Client: The target is an SCP2 domain-containing protein from Bacillales.

Target sequence: MSEVWSRMTTAMNANPDPIQNENVRYEFQLKEGEAKQLVLKHGEASIEEAGSGEPNCTLKLSEKDLVKMIEGDLSASGAFMFGKLKVEGKMGYALKLESLLSEYTF

Starting minibinder: NMKKEKLSEDEVIDVLAELILQAVPAMRKLKRELLEILGEENKEAIEKIIERLFDKTVALIKETVDERYLN

Predicted complex (target, then binder):
């Protein structure tokens, strides 16, 4: 199990202001086979198993690229442009996620 | 747009996403054309040029949308 999930939730829950008004479910499907849902609700961030709820947006990418995204080394729009990221659902959710990630140091 | 329409933050993000998605095919085509002209030995340089151009294009789109739909 990747450490990226706890990295995200630890940072977001330590500083909930950027996610205070979020009500969204992101499903991440890693090319390595692991899939999880990041749930942002009522100023809390949690990780649930894939399939726990209907996602607003599904993000398909490698673990390495997800790590680059949370570290600020790869934008969601750039990852999509270069074929590193596939998005199911509205691309606007991926751009919103990119903005939220920029509020944190993971 | 002759009339400025005030949009919510979420609606602005959707507009940004649509505009960025419209730019992607053009950037991908330009990358392919540059590879054809300059050869595969220049692939890394071409990808870096396209990445920087795309980043500038995204920044311009964001600035334009912010000026037209946000305060």
């Amino acid at each position: 199990m990747s450490e990226v999930w706890s990295r995200m939730t630890t940072a977001m829950n330590a500083n909930p202001d950027p996610i205070q008004n979020e009500n969204v479910r992101y499903e991440f499907q890693l090319k390595e086979g692991e899939a999880k849902q990041l749930v942002l609700k009522h100023g809390e961030a949690s990780i649930e198993e894939a399939g726990s709820g209907e996602p607003n947006c599904t993000l398909k990418l490698s673990e390495k690229d997800l790590v680059k995204m949370i570290e600020g080394d790869l934008s969601a729009s750039g990852a999509f442009m270069f074929g590193k990221l596939k998005v199911e659902g509205k691309m606007g959710y991926a751009l919103k996620l990119e903005s939220l990630l920029s509020e944190y140091t993971f | 747009n002759m009339k400025k329409e005030k949009l919510s933050e979420d609606e602005v993000i959707d507009v940004l996403a649509e505009l960025i998605l419209q730019a992607v095919p053009a950037m991908r085509k330009l990358k392919r054309e540059l590879l054809e002209i300059l050869g595969e030995e220049n692939k890394e340089a071409i990808e870096k040029i396209i990445e920087r151009l795309f980043d500038k294009t995204v920044a311009l789109i964001k600035e334009t949308v912010d000026e037209r739909y946000l305060n």

Consultant: All structures and outcomes here come from comparing computed models of the complex, not from measurements.

Client: For the first round, categorise binder edit Phe54→Met: affinity-enhancing, affinity-reducing or affinity-neutral.

Consultant: Affinity-reducing, as predicted. Phe54, on the binder's second helix, rests against target Ser77, Gly78 and Met81. Methionine loses Gly78, although binder Ile50 now reaches target Met81 and binder Asp55 hydrogen-bonds to target Ser75. A flat ring probably covers the surface at glycine better than a flexible chain does. Phe54 stays.

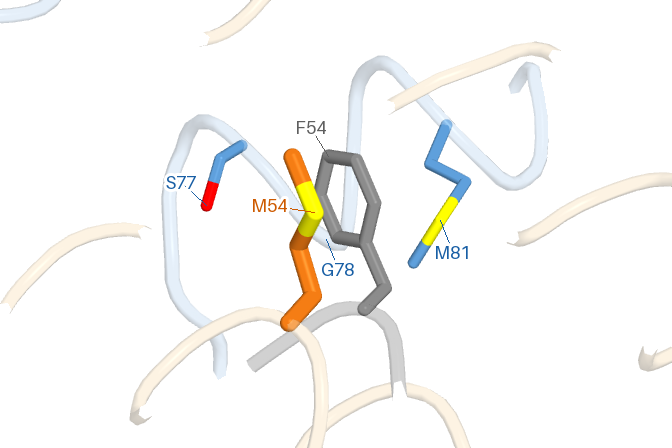
Phe54→Met, with the old side chain in gray, the new one in orange, and target Ser77, Gly78 and Met81 in blue. Here and below, any dashes link polar atoms that lie close in one sampled model; the description keeps to bonds found in a majority of the models.

Client: What is the expected affinity change for Leu19→Gln?

Consultant: None to speak of. Neither side chain at this first-helix position makes lasting contact with the target. The parent sequence, meaning the best design so far, is unchanged.

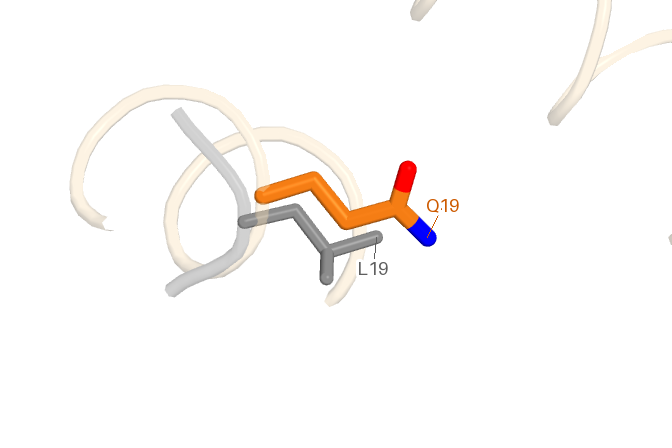
Leu19→Gln, with no target residue near enough to show.

Client: How does Leu19→Gln + Leu60→Glu alter recognition of the target?

Consultant: Predicted recognition improves, and both edits enter the parent sequence. Neither position engages the target before or after, but binder Leu16 replaces Ile20 against target Leu95. Since Gln19 alone is neutral, Glu60 on the second helix seems to matter, by itself or with Gln19. Direct contacts do not explain why.

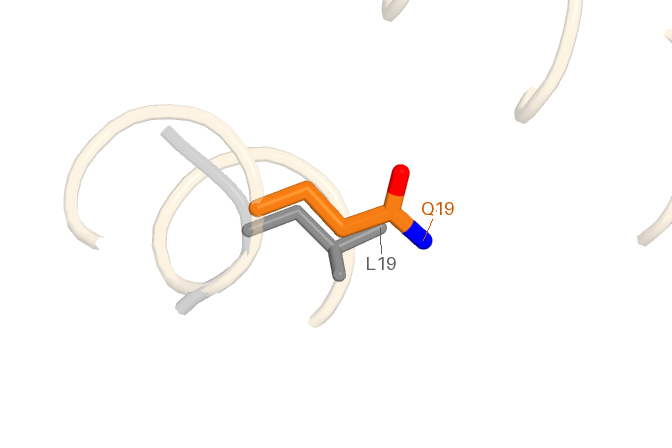
Leu19→Gln from the paired edit, with no target residue near enough to show.

Client: Does Ile20→Leu + Val58→Leu make it bind better?

Consultant: No, predicted binding is far worse, and the pair is dropped. Binder Ile20 grazes target Ser77 and Leu95, while Val58, on the second helix, grazes Ser77. The variant cannot be placed reliably, so its contacts are unknown. Leucine branches differently and may disturb the fit, but either edit could be responsible.

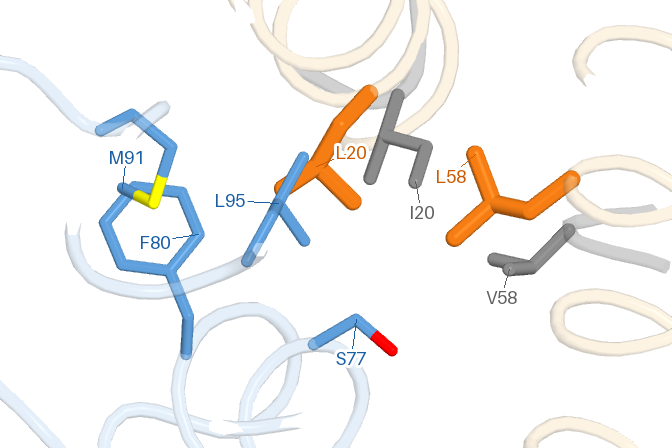
Ile20→Leu + Val58→Leu, with target Ser77, Phe80, Met91 and Leu95.

Client: How would you categorise Val24→Met + Phe54→Leu?

Consultant: Affinity-reducing in the model, so neither is kept. On the first helix, Met24 retains valine's contacts with target Phe80 and Met81 and adds Ser77. Binder Leu54 loses target Gly78, and binder Arg28 loses its hydrogen bond to the target's Phe80 backbone. New contacts from binder Ile20, Ile50 and Asp55 apparently fail to compensate. The Gly78 loss echoes Phe54→Met, though this round cannot separate the edits.

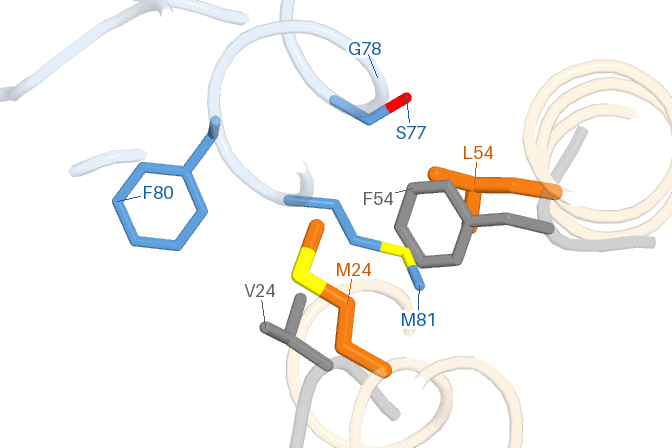
Val24→Met + Phe54→Leu, with target Ser77, Gly78, Phe80 and Met81.

Client: What affinity change is expected for Phe54→Gly?

Consultant: A large decrease, with no dependable bound arrangement. Glycine removes the ring that covers target Ser77, Gly78 and Met81, and may also loosen the binder's helix. The parent sequence stands.

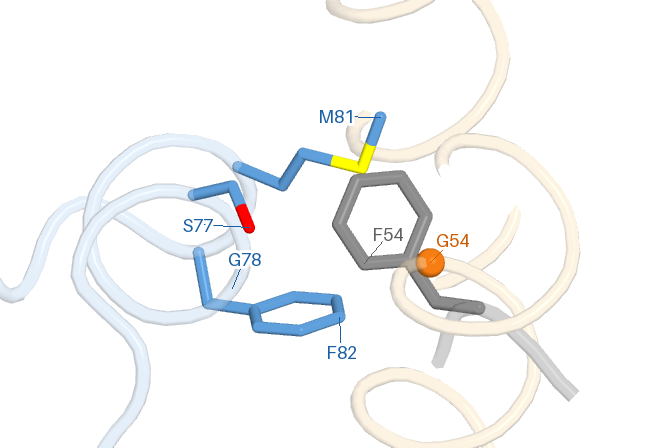
Phe54→Gly, with target Ser77, Gly78, Met81 and Phe82.

Client: How does Val24→Thr affect recognition?

Consultant: Modelled recognition worsens greatly, and the binder's placement becomes uncertain. Threonine is about valine's size but swaps a methyl for a hydroxyl. Burying that polar group against nonpolar target Phe80 and Met81 is probably costly. Val24 remains.

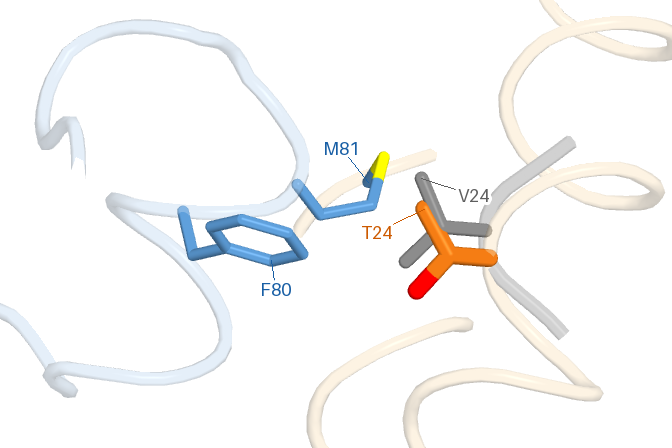
Val24→Thr, with target Phe80 and Met81.

Client: Does Phe54→Tyr improve binding?

Consultant: No, it is predicted to bind worse and is set aside. Tyrosine keeps the ring's contacts and adds a hydrogen bond to the target's Ser77 backbone. However, binder Leu16 loses target Leu95, and binder Glu47 loses target Phe82. Accommodating the hydroxyl may shift the binder, costing more than the bond returns.

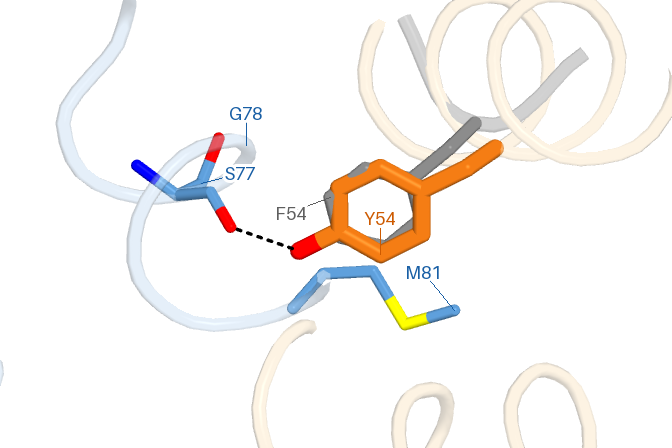
Phe54→Tyr, with target Ser77, Gly78 and Met81.

Client: Which category does Leu16→Ile fall into?

Consultant: Affinity-enhancing, by prediction, so it joins the parent sequence. Leu16, on the first helix, lies against target Leu95, whereas isoleucine only brushes it. The contacts do not account for the gain.

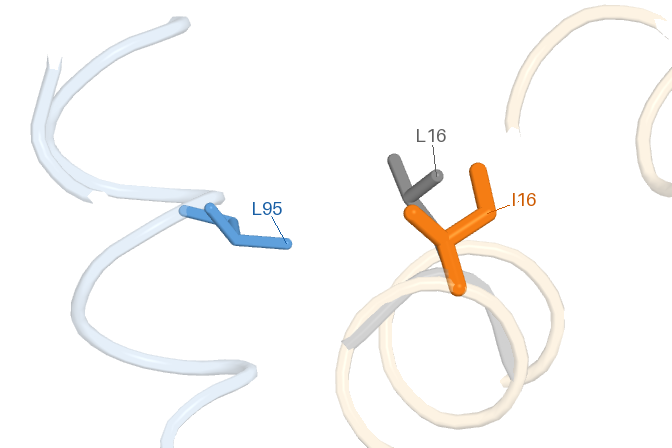
Leu16→Ile, with target Leu95.

Client: What is the expected affinity change for Glu51→Lys?

Consultant: An increase, and Lys51 is carried forward. Both side chains reach from the second helix to target Phe82. Lysine's longer hydrocarbon stem or positive charge may suit that aromatic ring better than a carboxylate does, although no new contact appears.

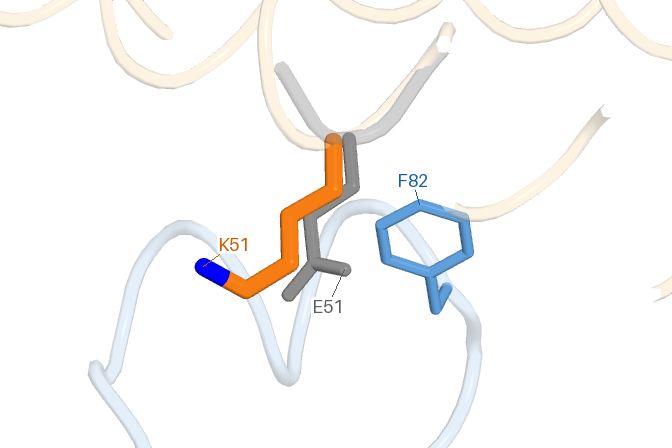
Glu51→Lys, with target Phe82.

Client: How does Pro25→Ala + Glu47→Asp alter recognition?

Consultant: Predicted recognition is essentially unchanged, and neither edit is adopted. Position 25, on the first helix, has no stable target partner either way, and Asp47, on the second, keeps glutamate's contact with target Phe82. Target Leu95 gains binder Ile20 but loses Ala17, perhaps an even trade.

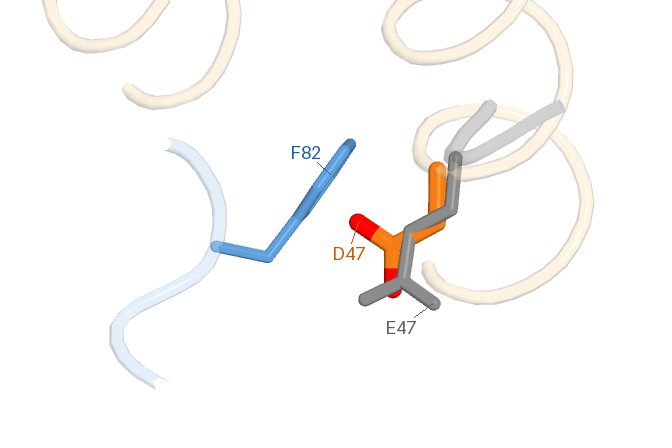
Glu47→Asp from the paired edit, with target Phe82.

Client: Does Val58→Ser make it bind better?

Consultant: No, computed binding is far worse, so Val58 stays. Both residues only skim target Ser77, which leaves the drop unexplained by contacts. Valine's nonpolar bulk may support the binder's own helices in a way that small, polar serine cannot.

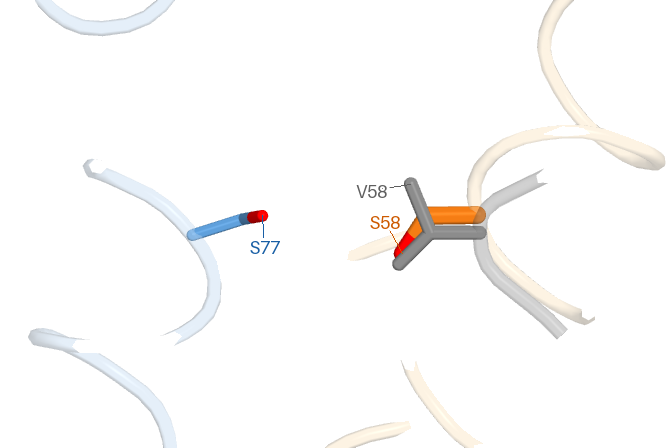
Val58→Ser, with target Ser77.

Client: Categorise Asp14→Tyr + Lys51→Phe.

Consultant: Strongly affinity-reducing in the prediction, and both are discarded. Asp14, on the first helix, forms a salt bridge with target Lys90; tyrosine gives that up to lie against target Gly92 and Tyr93. Binder Phe51 still meets target Phe82. Binder Ile13 gains target Leu95, but binder Asp10 comes near the similarly charged target Glu22. Poorer charge pairing is a plausible cause, though neither edit is isolated.

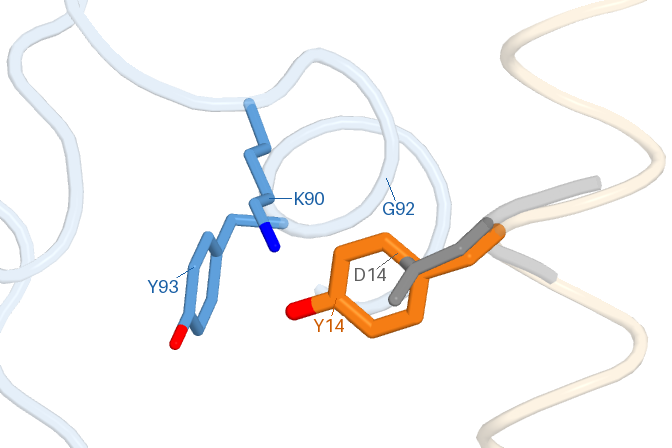
Asp14→Tyr from the paired edit, with target Lys90, Gly92 and Tyr93.

Client: What affinity change is expected for Lys4→Gly?

Consultant: Hardly any. This binder loop position has no persistent target contact with either residue, and the parent sequence keeps lysine.

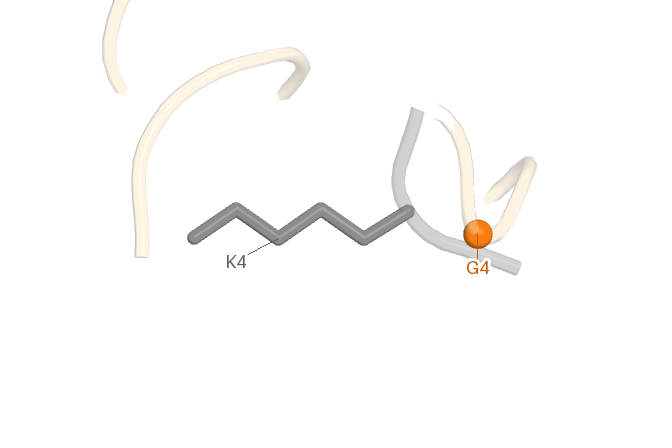
Lys4→Gly, with no target residue near enough to show.

Client: How does Glu47→Asp alone affect recognition?

Consultant: Modelled recognition stays about the same, so Glu47 remains. The shorter acid still meets target Phe82, suggesting that either length serves. Binder Lys31 also reaches that ring, without evident benefit.

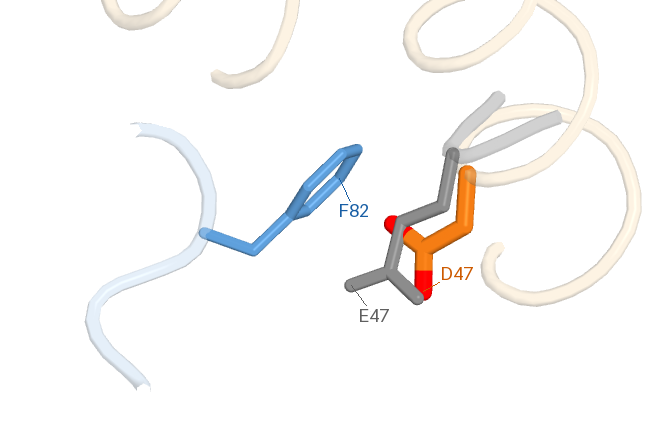
Glu47→Asp, with target Phe82.

Client: Does Ile13→Glu strengthen binding?

Consultant: No, predicted binding weakens, and Ile13 is retained. From the first helix, isoleucine sits against target Gly92 and Lys96. Glutamate keeps Gly92 but exchanges Lys96 for Leu95, forming no salt bridge. A charge beside that nonpolar leucine is probably unfavourable.

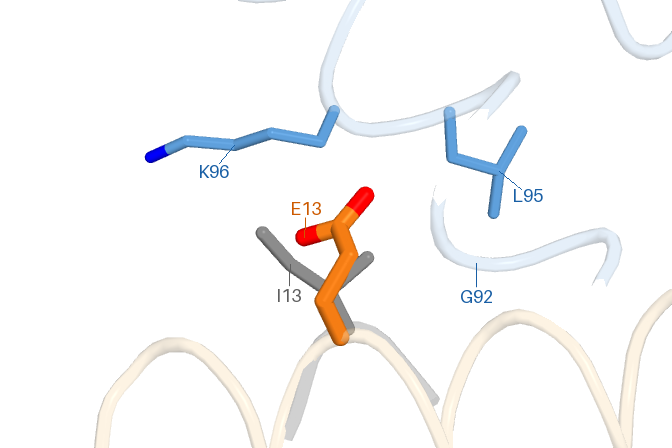
Ile13→Glu, with target Gly92, Leu95 and Lys96.

Client: Which design is best overall?

Consultant: The one carrying Leu16→Ile + Leu19→Gln + Glu51→Lys + Leu60→Glu. It is predicted to bind far better than the start, with a confidently modelled interface.

Final sequence: NMKKEKLSEDEVIDVIAEQILQAVPAMRKLKRELLEILGEENKEAIEKIIKRLFDKTVAEIKETVDERYLN

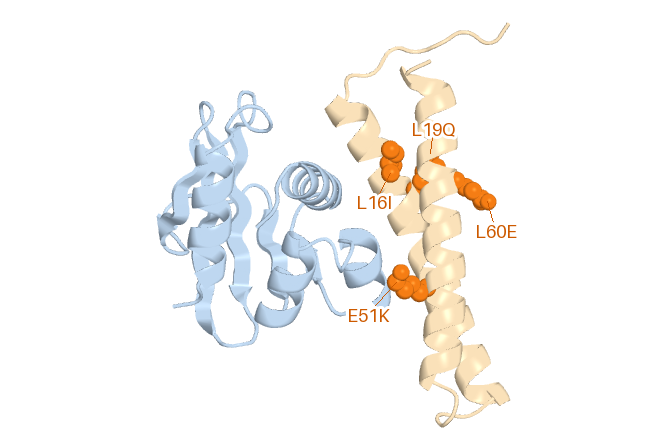
The final complex, with the target in pale blue, the binder in pale orange and side chains that differ from the start as orange spheres.

Client: What does this target want from a binder?

Consultant: The predictions favour a nonpolar face supported by specific polar contacts. Binder Ile13, Ala17 and Leu21 cover the target's helical patch at Met91, Gly92, Leu95 and Lys96. Binder Leu21, Val24 and Met27 cover target Phe80 and Met81, while binder Ile20 meets Ser77. At binder position 54, phenylalanine suits target Ser77, Gly78 and Met81 better than any replacement tried. Target Phe82 is met by binder Glu47, Ile50 and position 51, where lysine is preferred to glutamate.

The favoured design also keeps binder Asp10 and Asp14 paired with target Lys96 and Lys90 respectively, and binder Arg28 hydrogen-bonded to the backbone of target Phe80 and Met81. Binder positions with little or no contact matter too: the models favour Ile16, Val58, and Gln19 together with Glu60. They argue against polar replacements at 13, 24 and 58, and against giving up Phe54, even for an extra hydrogen bond.